# Design review: a nanobody against methionine sulfoxide reductase A

The target is methionine sulfoxide reductase A from Photobacterium, possibly one domain of it.

Target sequence: MSLKIKCEHMELTDLIKAVVSDYIEKMMVIDPEFKHLHVDIIKEDTGYAVDLNMDTEVFHKVSAKAHNVNLEECIKEAFFHFEKVVEKKAAHQ

Starting nanobody, numbered sequentially along the chain: QVQLVESGGGLVQVGGSLRLSCVVSGSTFDFFIMGWYRQAPGKRREMVADIFSNGSEDYAGSVKGRFTISRDNAKKTSYLQMNNVKPEDTGVYYCRLLDDEMYWGQGTQVTVSS

Here is the predicted structure of the unmutated complex.
């Protein structure tokens, strides 16, 4: 199991780490043996972009993206999108 | 290369106490979250406690008031003090560190007996 958080054009702050940690805990309920999670956060001229890429044992590769002028909301939207994809996959199992 | 070594596990009687330790080794040490997770036989790994670099603590509801997490940055060590243990506390306890990357220990067995 591994995590990588990468920030471009901005600093990786304690707020970012805390929010990501909360969502990792939620994902560990669904698939505690996930292989990799990559979180890429980019500061843009008018907001942020967040890309999530996860390799899980159960669902394999899953990705989600979000854009928002507010950083915390951008991270939340990306993880919300990801959770919806996982919920749909779990419902068809 | 970061390595985590848990210790202090073993057999403990219901209502007893046990203290777990996690020693971090590597060239440098500065982790945002140090934490403890556990996995009971046939169950998923679950969070037990986390401690942030600012000293904030977070606990699973099932252990709140009974377990205490702490950290000693000079010794590069996290501690889990387990008091008033119950049979449902039996499992393998894993140390976790989180910053821009996540690290896991190999685990230490805790068995609560009557």
């Amino acid at each position: 199991m591994s995590l990588k958080i990468k920030c471009e054009h901005m600093e990786l702050t304690d707020l970012i780490k805390a929010v990501v940690s909360d969502y990792i805990e939620k994902m560990m309920v669904i698939d505690p043996e996930f292989k990799h999670l990559h979180v890429d956060i980019i500061k843009e001229d008018t907001g942020y972009a967040v890309d999530l890429n996860m390799d899980t044992e159960v669902f394999h590769k899953v990705s989600a993206k979000a854009h928002n002028v507010n950083l915390e909301e951008c991270i939340k939207e990306a993880f919300f999108h990801f959770e919806k994809v996982v919920e749909k996959k779990a419902a068809h199992q | 290369q970061v390595q985590l070594v848990e210790s202090g596990g073993g057999l403990v009687q219901v209502g007893g106490s046990l203290r777990l330790s996690c020693v971090v080794s590597g060239s440098t040490f500065d982790f945002f979250i140090m934490g403890w997770y556990r996995q009971a036989p046939g169950k998923r790994r679950e969070m037990v406690a986390d401690i942030f670099s600012n000293g904030s603590e977070d606990y699973a509801g099932s252990v709140k008031g009974r377990f205490t997490i702490s950290r000693d940055n000079a010794k590069k060590t996290s501690y889990l003090q387990m008091n008033n243990v119950k049979p449902e506390d039996t499992g393998v306890y894993y140390c976790r560190l989180l910053d821009d990357e996540m690290y896991w220990g190999q685990g230490t067995q805790v068995t609560v007996s009557s």

Every structure and every effect on binding described here comes from a prediction model; nothing has been measured in a laboratory.

1. F31G/M34A. Both residues belong to CDR1, and neither has a steady contact with the target in the starting design, the first reference. Their neighbor F32 does, lying against the target's D14, K17 and A18. Swap in F31G/M34A and the nanobody ends up, by prediction, a stronger binder. Both swaps are carried forward. The modelled pose shifts: G31 now makes a backbone H-bond to the target's K17, and I33 takes over from F32 against D14 and K17, while A34 still touches nothing. Losing the bulky phenylalanine may be what lets the loop settle this way, though the two swaps are not separated.

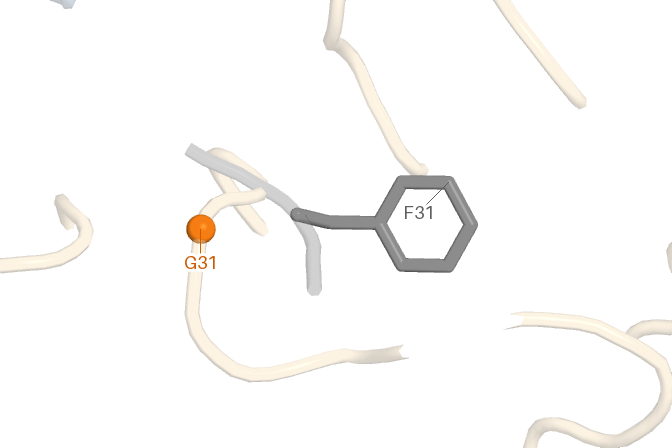
F31G, with the old side chain in gray and the new one in orange, the old binder laid onto the new pose; no target residue (blue) is close enough to be drawn. Here and below, any dashes link polar atoms that lie close in one sampled model; the discussion ignores those that don't recur across predictions.

2. T28D/D58K. T28, in CDR1, touches nothing on the target. D58, in CDR2, has no steady contact in the reference, though in the starting design it sat near the target's E25, acid facing acid. All told, the T28D/D58K variant is predicted to bind the target more strongly. Both swaps join the reference. K58 now forms salt bridges with the target's D22 and E25, while D28 still makes no contact. A positive side chain suits this acidic patch, which makes D58K the likelier source of the gain, but the pair was tried only together.

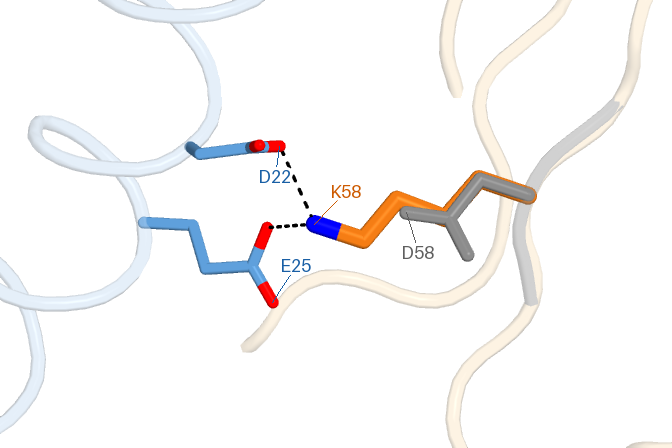
D58K beside the target's D22 and E25, with the old binder laid onto the new pose.

3. S53D/E101R. In CDR2, S53 makes an H-bond to the target's D14. In CDR3, E101 lies along the target's K4 and forms a salt bridge with it. Tried S53D/E101R; binding to the target holds about steady, per model. The reference stays as it was. D53 loses the link to D14, and R101 still lies along K4 but now sets positive charge near positive charge. On paper both changes look unfavorable, and the contacts don't explain why the prediction barely moves.

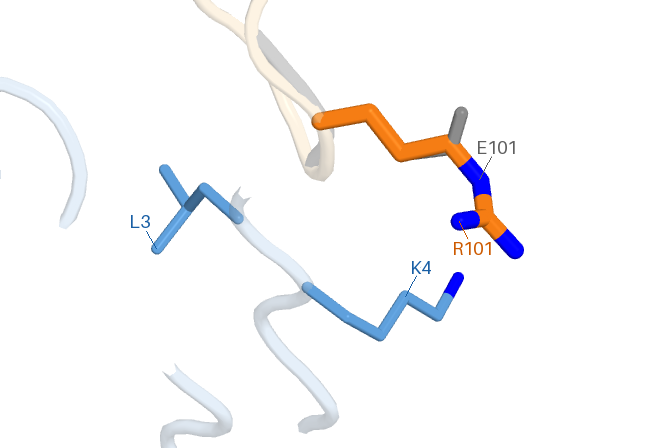
E101R beside the target's L3 and K4.

4. S53R/K58N. The same S53, H-bonded to the target's D14, is swapped along with K58, which holds D22 and E25 through salt bridges. Swap in S53R/K58N and the nanobody ends up, by prediction, a weaker binder. The reference is unchanged. R53 gains a salt bridge and a backbone H-bond to D14, though it also sits near the target's K17, another positive charge. N58 reaches nothing, the pose shifts, and G31 loses its backbone H-bond to K17. The likely cost is at position 58, where uncharged asparagine can't replace lysine's salt bridges, but the pair leaves this open.

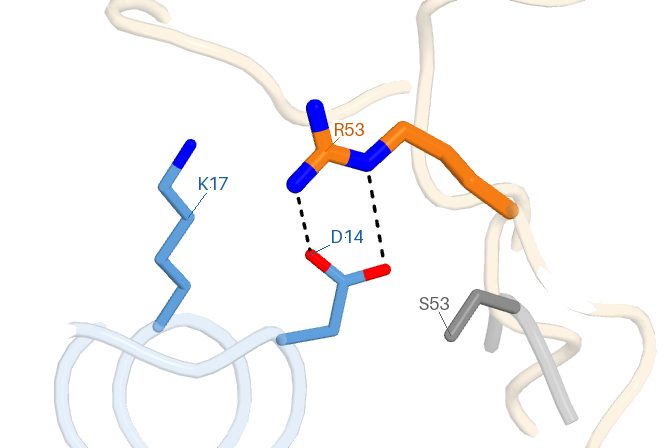
S53R beside the target's D14 and K17.

5. D30N/D100E. D30, in CDR1, has no steady contact. D100, in CDR3, forms a salt bridge with the target's K4 and shares a backbone-to-backbone H-bond with I5. All told, the D30N/D100E variant is predicted to bind the target more weakly. Neither swap is kept. N30 still touches nothing. E100 keeps the backbone link to I5 but rests against the target's L12 and no longer pairs with K4; elsewhere, W104 loses its contact with the target's M28. Glutamate carries the same charge as aspartate, so its extra length may be what spoils the pairing.

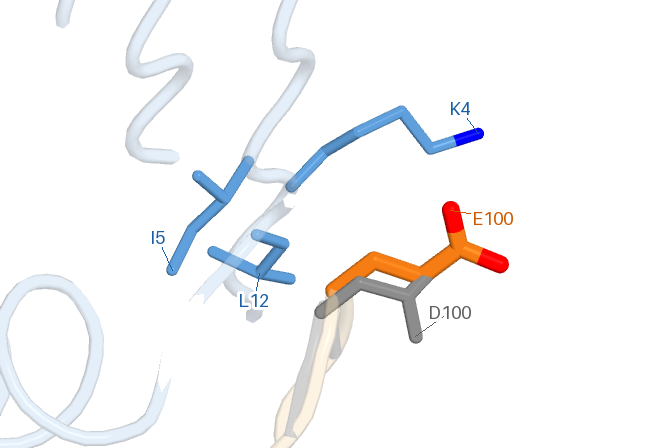
D100E beside the target's K4, I5 and L12.

6. D99E/M102L. Both are in CDR3. D99 forms a salt bridge with the target's K17, and M102 sits against the greasy side chains of L3 and I24. Tried D99E/M102L; binding to the target drops sharply, per model. The reference stands. E99 still touches K17 but without the salt bridge, and L102 meets the target's M1 and L3 rather than I24. L98 also loses L3, and W104 loses M28. Both swaps are conservative in kind, which suggests that size and shape matter here as well as charge and greasiness.

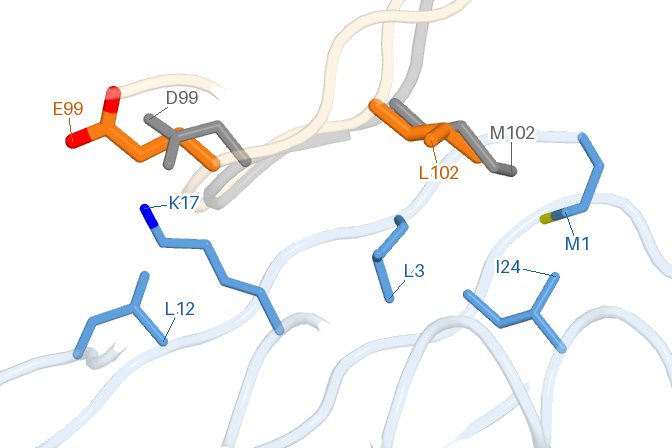
D99E and M102L beside the target's M1, L3, L12, K17 and I24.

7. I33W/D100M. In CDR1, I33 lies against the target's K17; in CDR3, D100 pairs with K4 and shares its backbone H-bond with I5. Swap in I33W/D100M and the nanobody ends up, by prediction, a much weaker binder. The reference is unchanged. The model doesn't settle on a trustworthy pose, so no new contacts can be read. One plain liability is that methionine has no charge to offer K4; the effect of the larger tryptophan can't be separated from it.

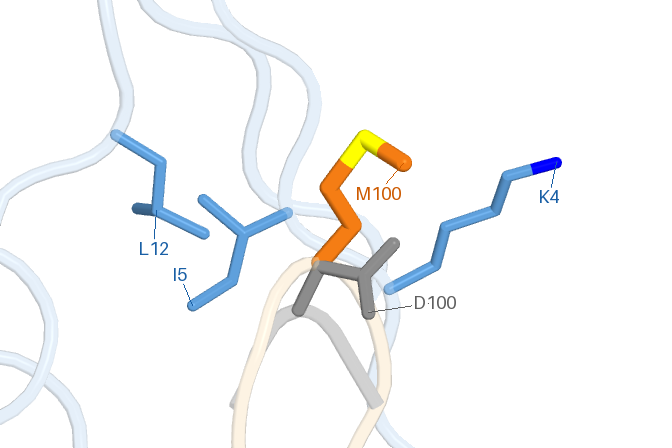
D100M beside the target's K4, I5 and L12.

8. K58Q/E101Q. K58 holds the target's D22 and E25 by salt bridges, and E101 does the same with K4. All told, the K58Q/E101Q variant is predicted to bind the target more weakly. Neither swap is carried forward. Q58 makes no steady contact, while Q101 still lies along K4 without a salt bridge. Trial 3 also gave up the E101 salt bridge at little predicted cost, so the loss of lysine's charge at 58 is the likelier cause here, though not a proven one.

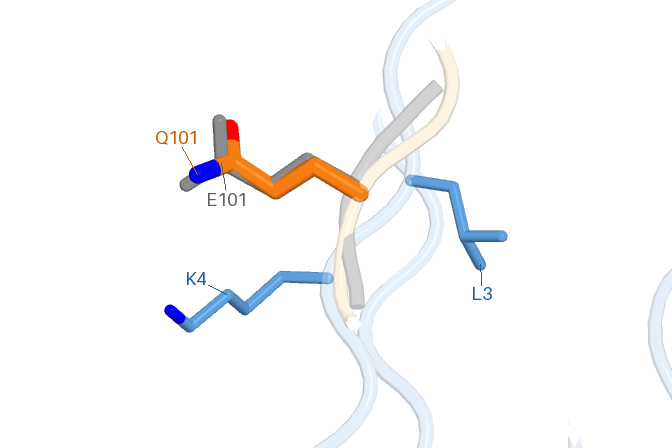
E101Q beside the target's L3 and K4.

9. S53E/D100T. S53 is H-bonded to the target's D14, and D100 pairs with K4 while its backbone meets I5. Tried S53E/D100T; binding to the target drops sharply, per model. The reference stays. E53 now places an acid near the acid of D14. T100 keeps the backbone H-bond to I5 and touches L12, but its uncharged side chain can't form the salt bridge with K4. Either change could hurt, and the trial doesn't divide the blame.

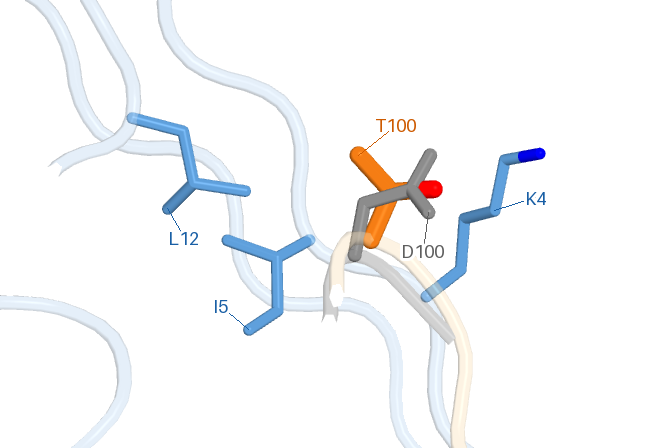
D100T beside the target's K4, I5 and L12.

10. I33R/D100Y. The reference has I33 against the target's K17, and D100 in its salt bridge with K4 and backbone H-bond with I5. Swap in I33R/D100Y and the nanobody ends up, by prediction, a much weaker binder. The reference is unchanged. No reliable pose emerges, so the new contacts are unknown. Charge offers a plausible reason: arginine would bring positive charge toward K17, and tyrosine lacks the negative charge that pairs with K4.

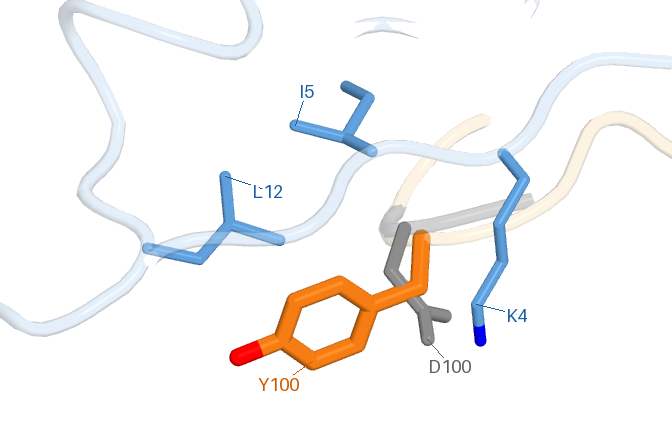
D100Y beside the target's K4, I5 and L12, with the variant laid onto the earlier design's pose.

11. I33L/M102L. I33 lies against the target's K17, and M102 against L3 and I24. All told, the I33L/M102L variant is predicted to bind the target more weakly. Neither swap is kept. L33 still meets K17, but L102 keeps only L3. Other contacts go too: L98 with L3, Y37 with M28, and K58's salt bridge with E25. Leucine is as greasy as what it replaces, so the fault probably lies in fit, though the pair hides which position matters more.

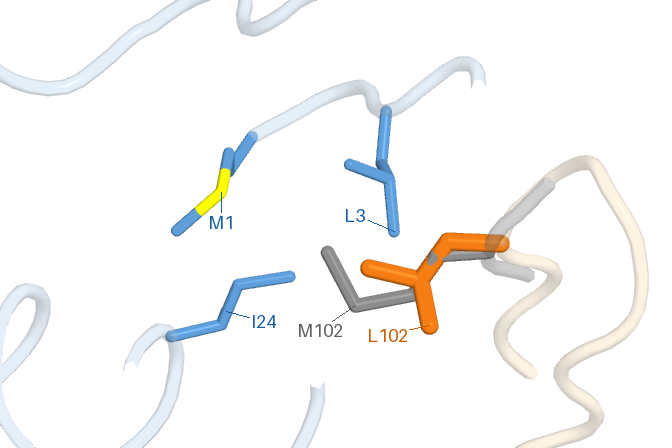
M102L beside the target's M1, L3 and I24.

12. K58R/D100M. K58 forms salt bridges with the target's D22 and E25; D100 has its salt bridge with K4 and backbone H-bond with I5. Tried K58R/D100M; binding to the target drops, per model. The reference stands. R58 keeps D22 but not E25, which the framework residue R45 now pairs with instead. M100 keeps only the backbone link to I5. Since positive charge remains at 58, the lost charge at 100 is a reasonable suspect, but not an isolated one.

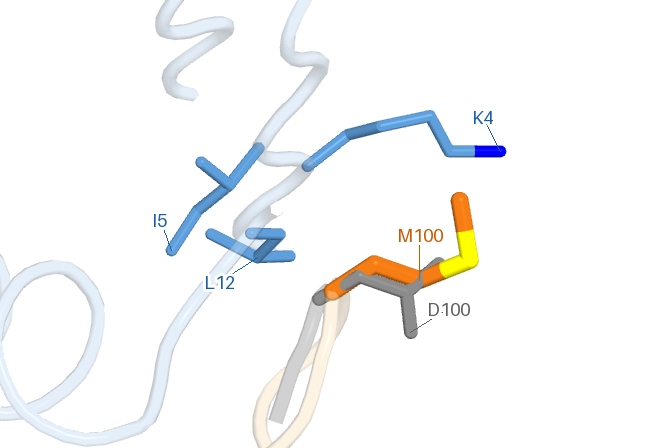
D100M beside the target's K4, I5 and L12.

13. I33T/F52I. I33 lies against the target's K17, and F52, in CDR2, against A18. Swap in I33T/F52I and the nanobody ends up, by prediction, a weaker binder. The reference is unchanged. T33 and I52 keep only marginal contact with K17 and A18, while D50 gains an H-bond to the target's S21. Both new side chains are smaller, so the likely cost is lost contact surface, shared between the two in unknown proportion.

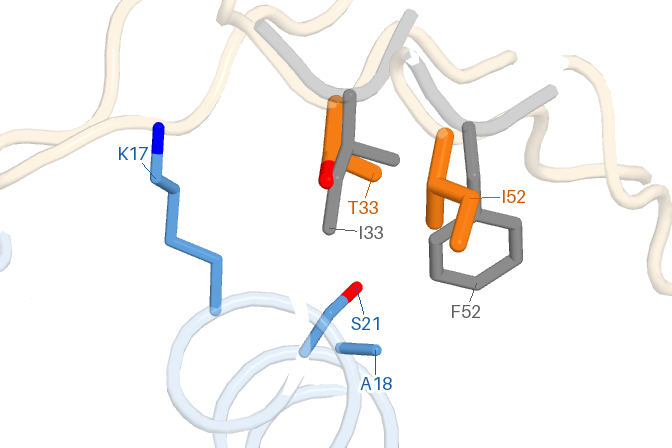
I33T and F52I beside the target's K17, A18 and S21.

14. G31S/S53V. G31 makes a backbone H-bond to the target's K17, and S53 an H-bond to D14. All told, the G31S/S53V variant is predicted to bind the target more strongly. Both swaps are carried forward. S31 keeps the backbone H-bond to K17, and V53 gives up the H-bond but rests against D14. Valine's uncharged, greasy side chain may add contact without setting a charge beside D14, though the share owed to each swap is unknown.

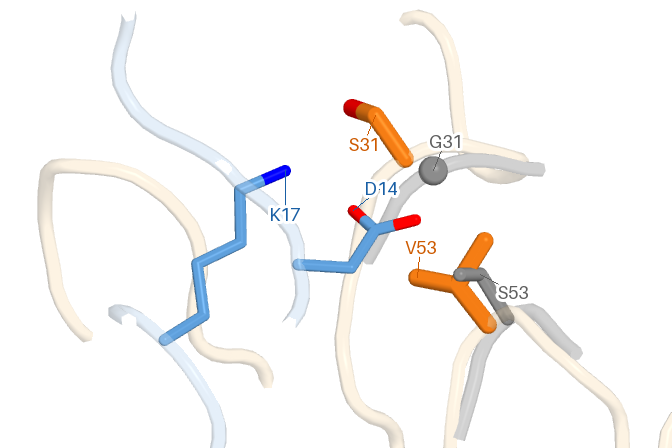
G31S and S53V beside the target's D14 and K17.

15. I33R/D99Y. Both residues meet the target's K17, I33 by direct contact and D99 by a salt bridge. Tried I33R/D99Y; binding to the target drops sharply, per model. The reference stays as trial 14 left it. The model gives no dependable pose. The charges suggest why: one swap brings a positive side chain toward K17, and the other removes its negative partner.

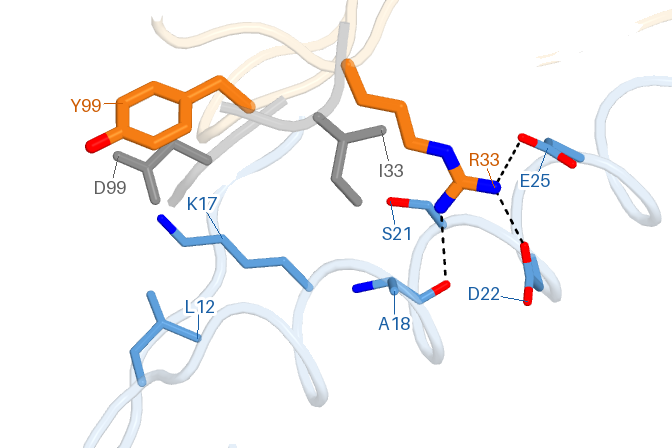
I33R and D99Y beside the target's L12, K17, A18, S21, D22 and E25.

16. D100E/M102E. D100 pairs with the target's K4 and shares a backbone H-bond with I5; M102 sits against L3 and I24. Swap in D100E/M102E and the nanobody ends up, by prediction, a much weaker binder. Neither swap is kept. The pose is too uncertain to read. A charged glutamate is poorly suited to the greasy surroundings of M102, which may account for much of the loss.

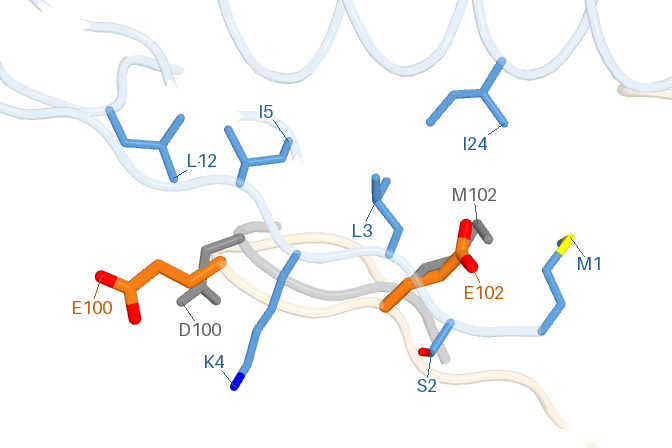
D100E and M102E beside the target's M1, S2, L3, K4, I5, L12 and I24.

17. R96Q/D100F. In CDR3, R96 makes an H-bond to the target's S21, and D100 has its salt bridge with K4 and backbone H-bond with I5. All told, the R96Q/D100F variant is predicted to bind the target much more weakly. The reference is unchanged. Again the model finds no pose it can stand behind. Phenylalanine can't form a salt bridge with K4, a likely part of the problem; the role of R96Q stays unclear.

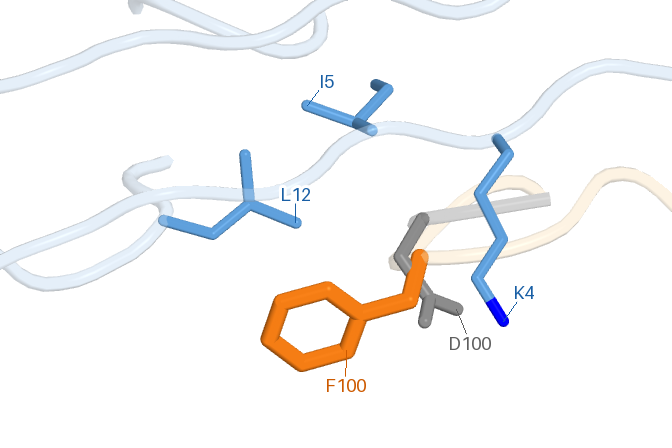
D100F beside the target's K4, I5 and L12.

18. L98N/D99L. L98 lies against the target's L3, K17 and S21, and D99 forms its salt bridge with K17. Tried L98N/D99L; binding to the target drops sharply, per model. The reference stands. No trustworthy pose is available. The pair puts a polar side chain where a greasy one met L3, and a greasy one where an acid met K17, so both chemistries are probably mismatched.

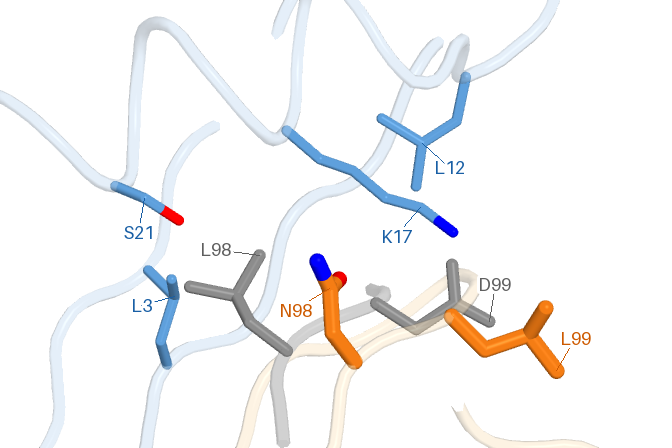
L98N and D99L beside the target's L3, L12, K17 and S21.

The overall best is the trial 14 design, which differs from the start by T28D, F31S, M34A, S53V and D58K and is predicted to bind far more strongly.

Final sequence: QVQLVESGGGLVQVGGSLRLSCVVSGSDFDSFIAGWYRQAPGKRREMVADIFVNGSEKYAGSVKGRFTISRDNAKKTSYLQMNNVKPEDTGVYYCRLLDDEMYWGQGTQVTVSS

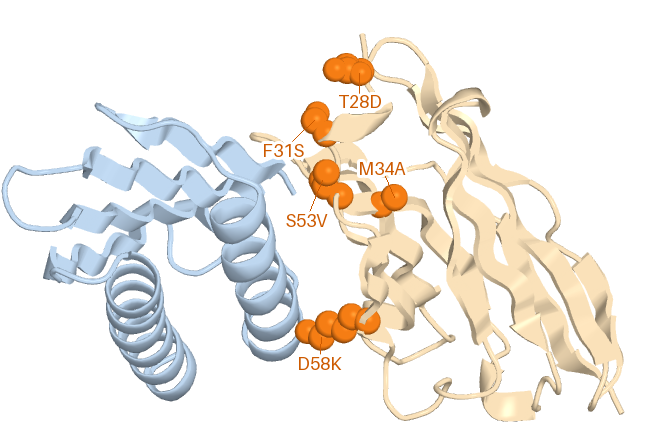
The whole final complex, with the target in pale blue, the binder in pale orange, and the side chains that differ from the start as orange spheres.

What this target wants from a binder, as far as the predictions go, is charge matched to charge on either side of a greasy contact. In CDR3, they favor aspartate at 99 facing the target's K17 and aspartate at 100 facing K4. Every replacement tried at either position, glutamate included, came with weaker predicted binding, though always alongside another swap. Position 101 looks more forgiving, since E101R came at little predicted cost.

In CDR2, the predictions favor lysine at 58 for the target's acidic D22 and E25; asparagine, glutamine and arginine all appeared in weaker variants. At 53, small and uncharged valine did well beside D14, while the larger charged side chains, arginine and glutamate, came with losses that their partner swaps may share. Phenylalanine at 52 seems worth keeping against A18, on the evidence of one paired trial.

Greasy side chains are favored at 33, 98 and 102, with isoleucine, leucine and methionine the best seen. Leucine at 33 or 102 brought no gain, so fit seems to count too. At 31, glycine and then serine accompanied the gains, both with a backbone H-bond to K17. The things to avoid are positive charge at 33, acid at 102, and the loss of the negative charge at 99 or 100.